Student: The target is a lipocalin-like domain-containing protein from Phocaeicola. Where does our 63-residue minibinder sit on it?

Target sequence: MKKIFVVVSAMMGLMTSCNQTVEKSVTGIVCDATMNGVTVVTVDNDTVFVSTLDAKDAGYTGNSFALNDTLTVDYKVMDGINVAESWQVKPVVAELIIGAWTKPISGMDGEDGFLLAADGKAASINSATLVYKTWKREGDKLIMDIESIGNGQTIASTDTMNVLKLDKDSLILDNGGMIMRYHRVRE

Starting binder: SNDDPKYAEFREEYKRRARKFLDAGLAQLGDDVIFIEIIDGRIVIITVHIELDGTFRVDVEIL

Modelled complex:
């Protein structure tokens, strides 16, 4: 990445160039995201769209962002269009999927499932041979690293599941066509 | 029991888990994959028999 010459904002400082480029920054909550742009809602309830196309074409590899993240975008205005140069992401830390989720074990008393922690760690509930290690969300997907234990041997793998339903009480997942219906465990 | 319908989803889950061992080369056709669980305070031994024709058969023993 080439250095950003005018980041100093001294900004305000003297822009002697004829191009009239103005460096700006906006912070808000992501309310829309596409492959080439992002819209944030500021604390003043203004919506601001910023194109990310030029930054990505120039090879900027900023952190990924998603709906409801807090995003700070440094941009310039080009021909009436806000054009991002860089951004910083503060992910939503209190996600609805965080917590303990279990479902009945077929044919037995008791339930099994997992705990999803705020720091991205996971833990198994009532399973010795399927050990959940980590989790993350990407769009409508729940991605979990797991260890499967059989014959005293351990296999590490990753399950990518579609989130079909998520509310305060229910989590429904599709794992390769296997529908799993969890409820939230409450204290 | 292998054929009890109330355990059907349980059996299918362990067939799915055993498939991972076969695909990784940690089990072969003709092998068993044994899972030892503690469920509801009891030891449950699940044996997935990988038959020579590639079908799976599950035995469940609750101690």
């Amino acid at each position: 990445m080439k250095k950003i010459f005018v980041v100093v904002s001294a900004m305000m400082g003297l822009m002697t160039s004829c191009n009239q480029t103005v460096e700006k920054s906006v912070t808000g909550i992501v309310c829309d995201a596409t492959m080439n742009g992002v819209t944030v809602v500021t604390v003043d309830n203004d919506t601001v769209f910023v194109s990310t196309l030029d930054a990505k074409d120039a090879g900027y590899t900023g952190n990924s962002f998603a709906l409801n993240d807090t995003l700070t975008v440094d941009y310039k205005v080009m021909d009436g269009i806000n054009v991002a140069e860089s951004w910083q992401v503060k992910p939503v830390v209190a996600e609805l999927i965080i917590g303990a989720w279990t479902k009945p074990i077929s044919g037995m008393d008791g339930e099994d499932g997992f705990l999803l922690a705020a720091d991205g760690k996971a833990a198994s509930i009532n399973s010795a041979t399927l050990v959940y290690k980590t989790w993350k969300r990407e769009g409508d997907k729940l991605i979990m690293d797991i260890e499967s234990i059989g014959n005293g041997q351990t296999i590490a793998s990753t399950d990518t599941m579609n989130v079909l339903k998520l509310d305060k009480d229910s989590l429904i997942l599709d794992n390769g066509g296997m529908i799993m219906r969890y409820h939230r465990v409450r204290e | 029991s292998n054929d009890d319908p109330k355990y059907a989803e349980f059996r299918e889950e362990y067939k799915r888990r055993a498939r991972k061992f076969l695909d990784a080369g940690l089990a072969q056709l003709g092998d068993d994959v044994i899972f030892i669980e503690i469920i509801d305070g009891r030891i449950v031994i699940i044996t997935v028999h990988i038959e020579l024709d590639g079908t799976f058969r599950v035995d469940v023993e609750i101690l």

Tutor: Its helix and first strand lie against several target strands and the loops around Met108, Thr129 and Asn151. Every residue we discuss above 100 is the target's; the rest are the binder's. All structures and binding changes here are computed predictions, not observations.

Student: What happens with arginine 17 to tyrosine plus valine 33 to threonine?

Tutor: The mutant ranks lower than the start. On the helix, Tyr17 still rests against target Leu130 but loses arginine's hydrogen bond to Thr129. Position 33, on the first strand, only grazes the target either way. Neither mutation can be blamed alone.

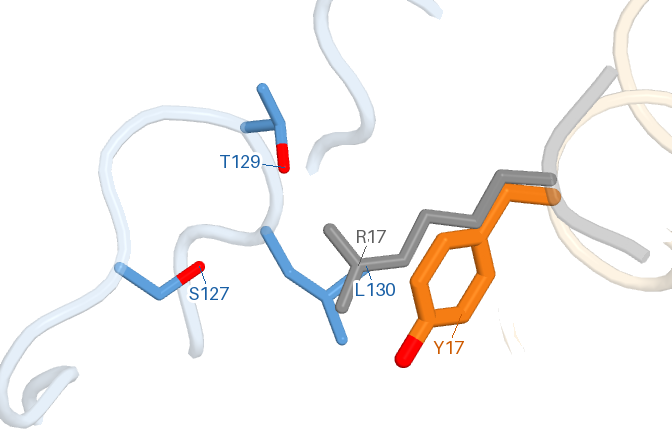
Arginine 17 to tyrosine, with the old side chain gray, the new one orange, and target Ser127, Thr129 and Leu130 blue. These views use one predicted model apiece and draw its polar contacts as dashes; only those that persist from model to model count as bonds in the text.

Student: And arginine 17 to glutamine?

Tutor: It is predicted to bind better and becomes the current lead. Gln17 keeps the Leu130 contact and hydrogen-bonds to target Ser148 instead of Thr129, which binder Tyr14 picks up. A smaller, neutral side chain may fit this spot more easily.

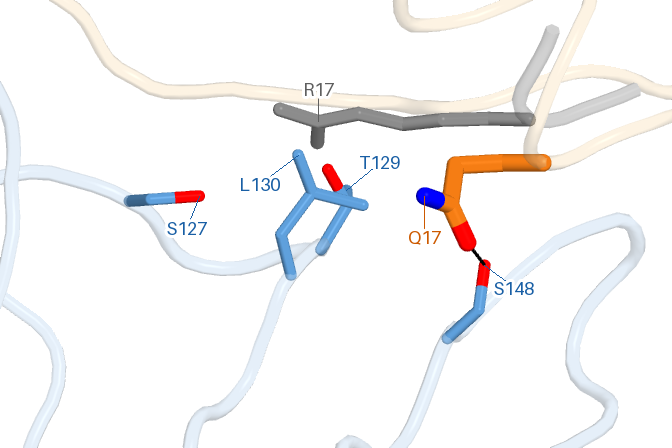
Arginine 17 to glutamine, beside target Ser127, Thr129, Leu130 and Ser148.

Student: What about lysine 6 to threonine with alanine 24 to arginine?

Tutor: The ranking is about level, so the current lead stays. Lys6 makes backbone hydrogen bonds to target Ser106 and Gly107, whereas Thr6 leans on Pro104 and Ser106. Farther along the helix, Arg24 makes fuller contact with Ile155 than alanine and bonds to the Ala156 backbone. Gains and losses may cancel.

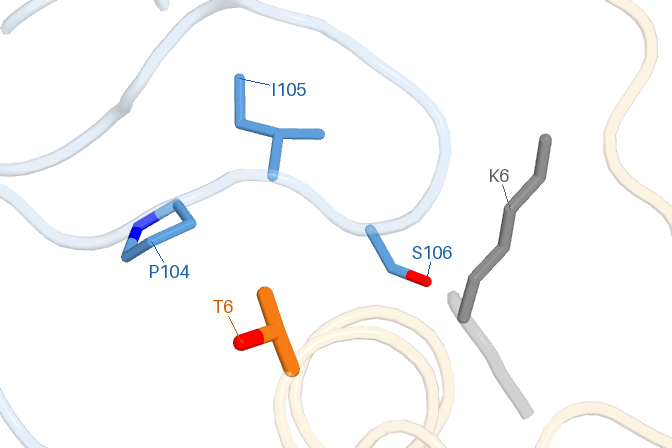
Lysine 6 to threonine near target Pro104, Ile105 and Ser106, with the old binder laid onto the new pose.

Student: How does valine 60 to isoleucine fare?

Tutor: The predicted effect is positive, and it is kept. Val60, on the third strand, has no steady target contact, while the longer isoleucine just reaches Met108. It may extend the hydrophobic surface there, though so light a touch explains little.

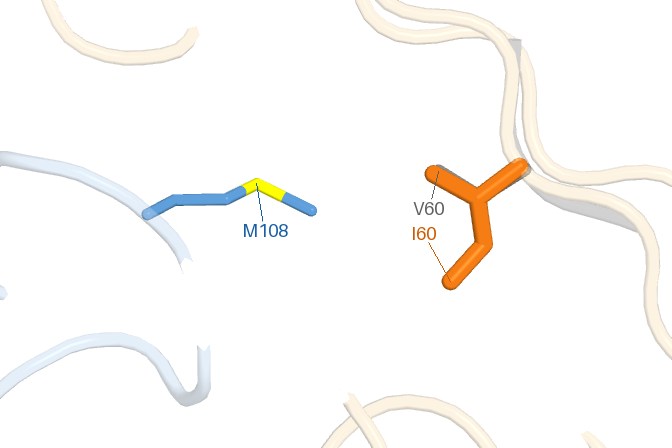
Valine 60 to isoleucine, with target Met108.

Student: Suppose we combine arginine 16 to tyrosine and glutamine 17 to alanine?

Tutor: Predicted binding is about the same, and neither is adopted. Position 16 trades a salt bridge with target Asp159 for a hydrogen bond to Asn175 and packing against Asn175 and Met178. Ala17 loses the Ser148 bond and most contact with Leu130. Either tyrosine compensates, or glutamine's contacts matter less than they appear to.

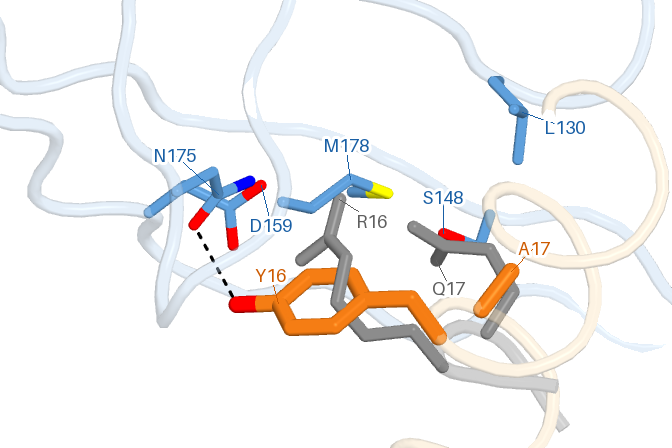
Arginine 16 to tyrosine and glutamine 17 to alanine, among target Leu130, Ser148, Asp159, Asn175 and Met178.

Student: What does tyrosine 14 to serine do?

Tutor: It is expected to hurt. Tyr14 reaches from the helix to hydrogen-bond with target Thr129, while serine makes no lasting contact. Binder Phe10 and Val33 also lose their packing against the target, so the large side chain may support the surrounding interface.

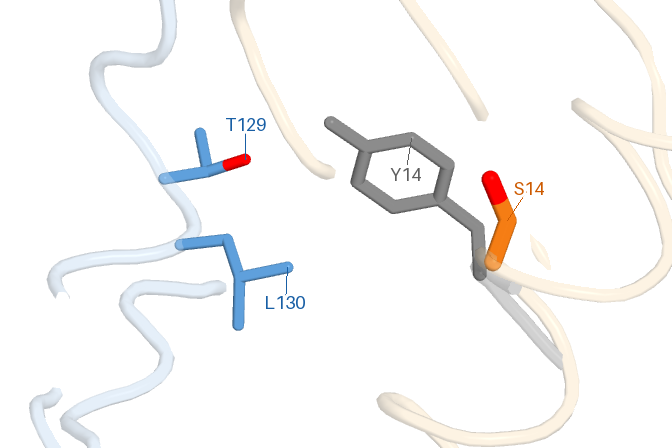
Tyrosine 14 to serine, near target Thr129 and Leu130.

Student: And tyrosine 14 to phenylalanine?

Tutor: This mutant ranks higher and becomes the current lead. Phe14 cannot make the Thr129 bond and only brushes that residue. Nearby, binder Glu13 gains a salt bridge with Lys103, while Arg16 loses its own with Asp159. Since serine and phenylalanine both give up the hydrogen bond, the ring seems to be the useful part.

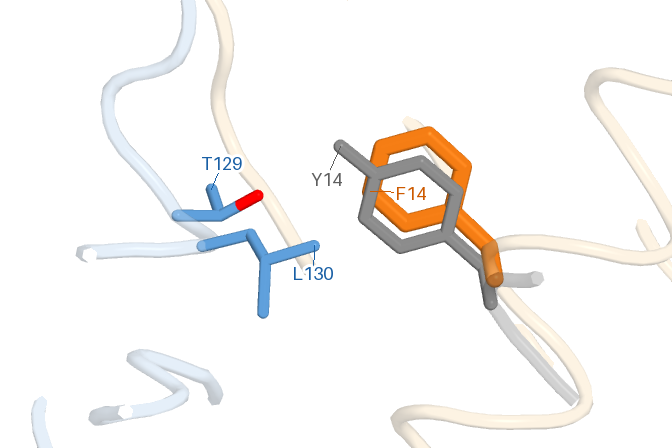
Tyrosine 14 to phenylalanine, near target Thr129 and Leu130.

Student: What of phenylalanine 10 to serine together with arginine 16 to alanine?

Tutor: The pair is expected to help, and both carry forward. Phe10 lies against target Ile105 and Met108; Ser10 instead hydrogen-bonds to the side chain and backbone of Ser106. Binder Glu9 gains a backbone bond there too, and Ile60 now settles against Met108. Ala16 gives up arginine's bonds to Asn175 and most contact with Met178. The helix may meet the loop more snugly, but the credit belongs to the pair.

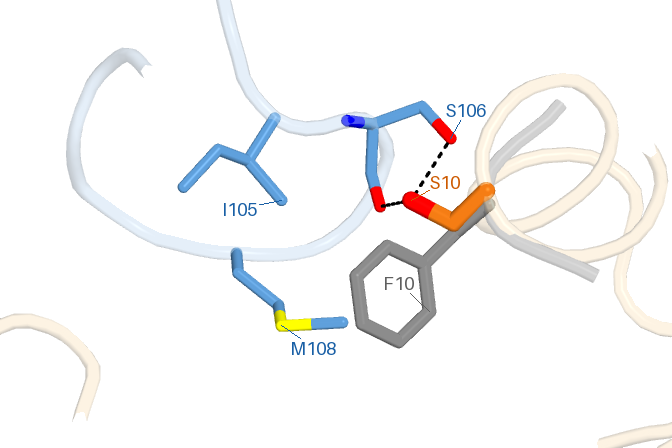
Phenylalanine 10 to serine, beside target Ile105, Ser106 and Met108.

Student: How about phenylalanine 35 to arginine?

Tutor: It is predicted to bind worse. On the first strand, Phe35 covers target Thr129, Ile149 and Gly150. Arginine adds a hydrogen bond to Thr129 but leaves the other two, suggesting that this patch prefers a flat, nonpolar ring.

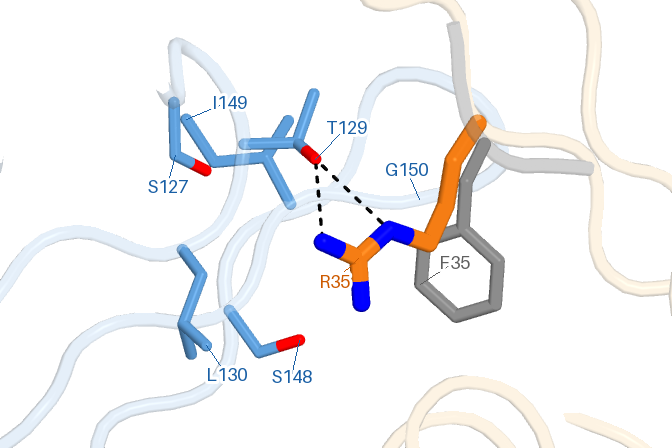
Phenylalanine 35 to arginine, with target Ser127, Thr129, Leu130, Ser148, Ile149 and Gly150.

Student: What comes of tyrosine 7 to phenylalanine?

Tutor: The predicted effect is neutral, so Tyr7 stays. Both rings sit against target Gly107 and Met108, and the hydroxyl appears dispensable in the current lead.

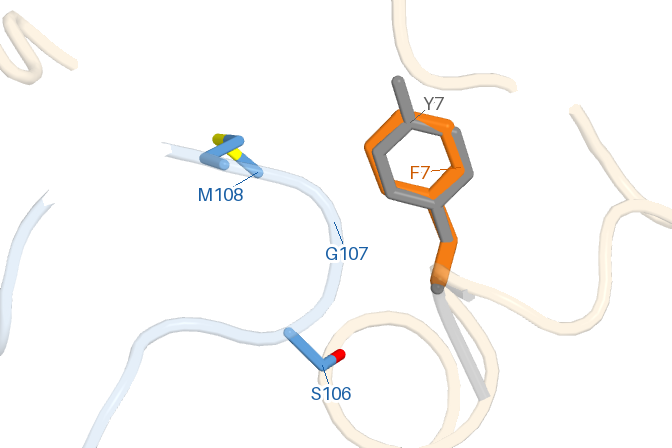
Tyrosine 7 to phenylalanine, alongside target Ser106, Gly107 and Met108.

Student: And glutamate 13 to alanine with lysine 20 to serine?

Tutor: Here the predicted effect is negative. Ala13 loses the salt bridge to target Lys103 and the contact with Met178. Ser20 loses the Asp159 salt bridge and Ser157 hydrogen bond, merely skimming Ile155. Together, these losses along the helix probably outweigh any relief from removing Glu13's negative charge near Asp112.

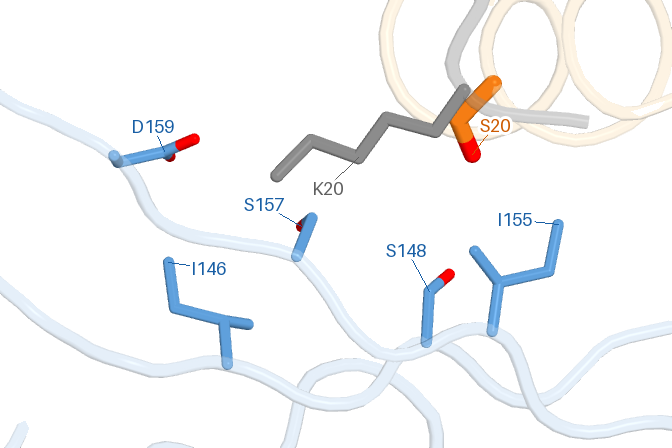
Lysine 20 to serine, among target Ile146, Ser148, Ile155, Ser157 and Asp159.

Student: What happens with tyrosine 7 to arginine plus glutamate 37 to phenylalanine?

Tutor: That ranks far lower. In the current lead, Tyr7 contacts target Gly107 and Met108, while Glu37, on the first strand, hydrogen-bonds to Ser127, Thr129 and the backbone of Ala128 and Thr129. The mutant cannot be placed reliably on the target, so there are no new contacts to interpret.

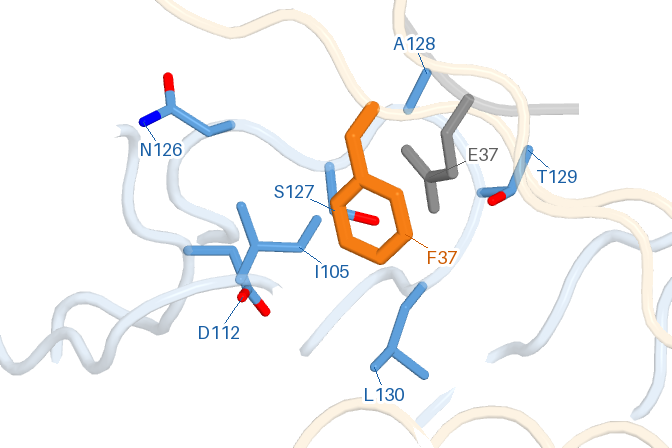
Glutamate 37 to phenylalanine, with target Ile105, Asp112 and Asn126 through Leu130.

Student: How about glutamate 9 to histidine with glutamate 37 to leucine?

Tutor: The mutant is predicted to bind far worse. Leu37 touches target Ser127, but its side chain cannot form glutamate's hydrogen bonds. His9 loses the backbone bond to Ser106 and only grazes Ile179, and binder Ser10 loses bonds to Ser106 as well. Both loop contacts suffer, so either mutation could contribute.

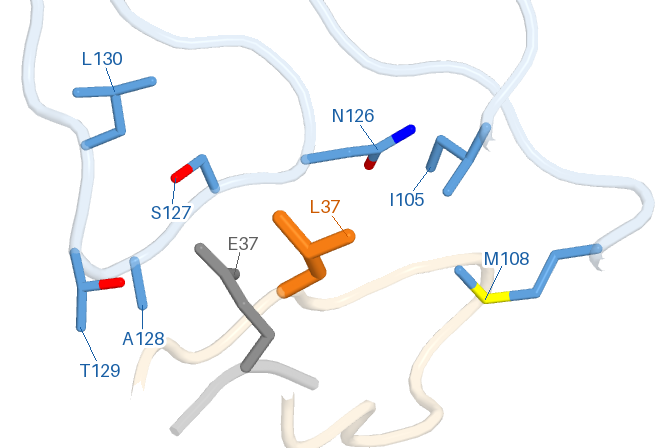
Glutamate 37 to leucine, with target Ile105, Met108 and Asn126 through Leu130.

Student: What does alanine 24 to serine do?

Tutor: It is expected to make little difference, and Ala24 remains. Either small side chain scarcely reaches target Ile155, and the added hydroxyl finds no target partner.

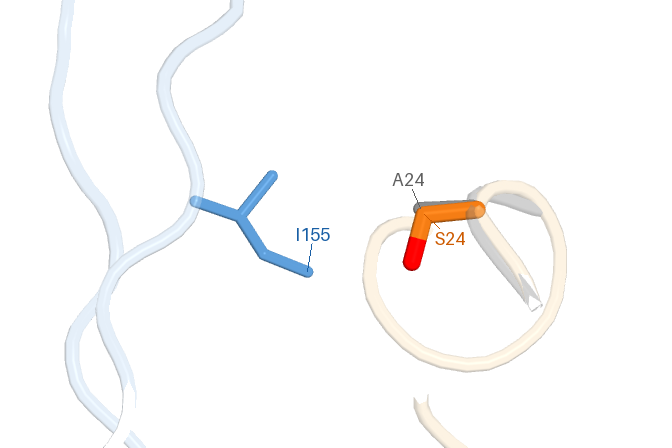
Alanine 24 to serine, near target Ile155.

Student: And glutamate 37 to arginine?

Tutor: The predicted effect is strongly negative. Where Glu37 has its hydrogen-bond network, the mutant has no trustworthy pose. This single mutation isolates position 37: the target loop's hydroxyls and backbone amides probably need a compact hydrogen-bond acceptor, which arginine, leucine and phenylalanine all fail to supply.

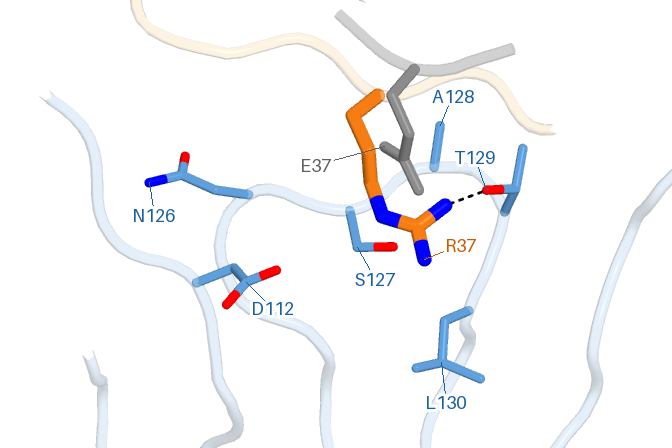
Glutamate 37 to arginine, with target Asp112 and Asn126 through Leu130.

Student: Which design ranks highest overall?

Tutor: The one carrying phenylalanine 10 to serine, tyrosine 14 to phenylalanine, arginine 16 to alanine, arginine 17 to glutamine and valine 60 to isoleucine. It ranks far higher than the start, with a confidently predicted interface.

Its sequence: SNDDPKYAESREEFKAQARKFLDAGLAQLGDDVIFIEIIDGRIVIITVHIELDGTFRVDIEIL

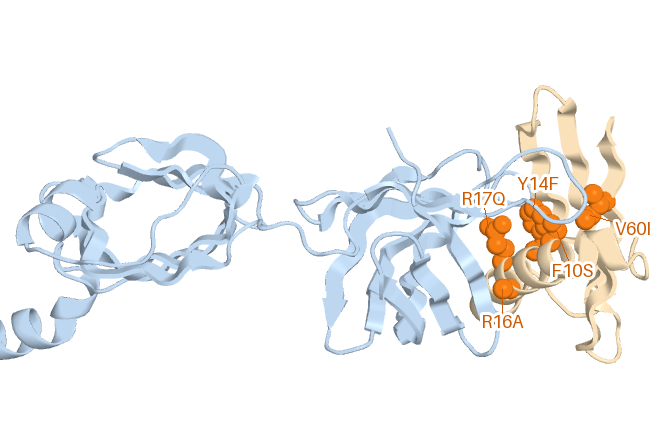
The whole final complex, with the target pale blue, the binder pale orange and side chains that differ from the start as orange spheres.

Student: So what does this target want from a binder?

Tutor: The predictions most clearly favor glutamate at 37, facing the target loop from Ser127 to Thr129. They also favor phenylalanine at 35 over Ile149 and Gly150, phenylalanine at 14, glutamine over arginine at 17, and isoleucine at 60 beside Met108. Ser10 and Ala16 are supported as a pair, as are Glu13 and Lys20, which meet the opposite charges of target Lys103 and Asp159. Binder Phe21 packs broadly and the Ile34 backbone bonds to Asn151, though no mutant tests either.

The predictions argue against a hydrophobic or positive side chain at 37, removing the ring at 14 or 35, and stripping both salt bridges from the helix.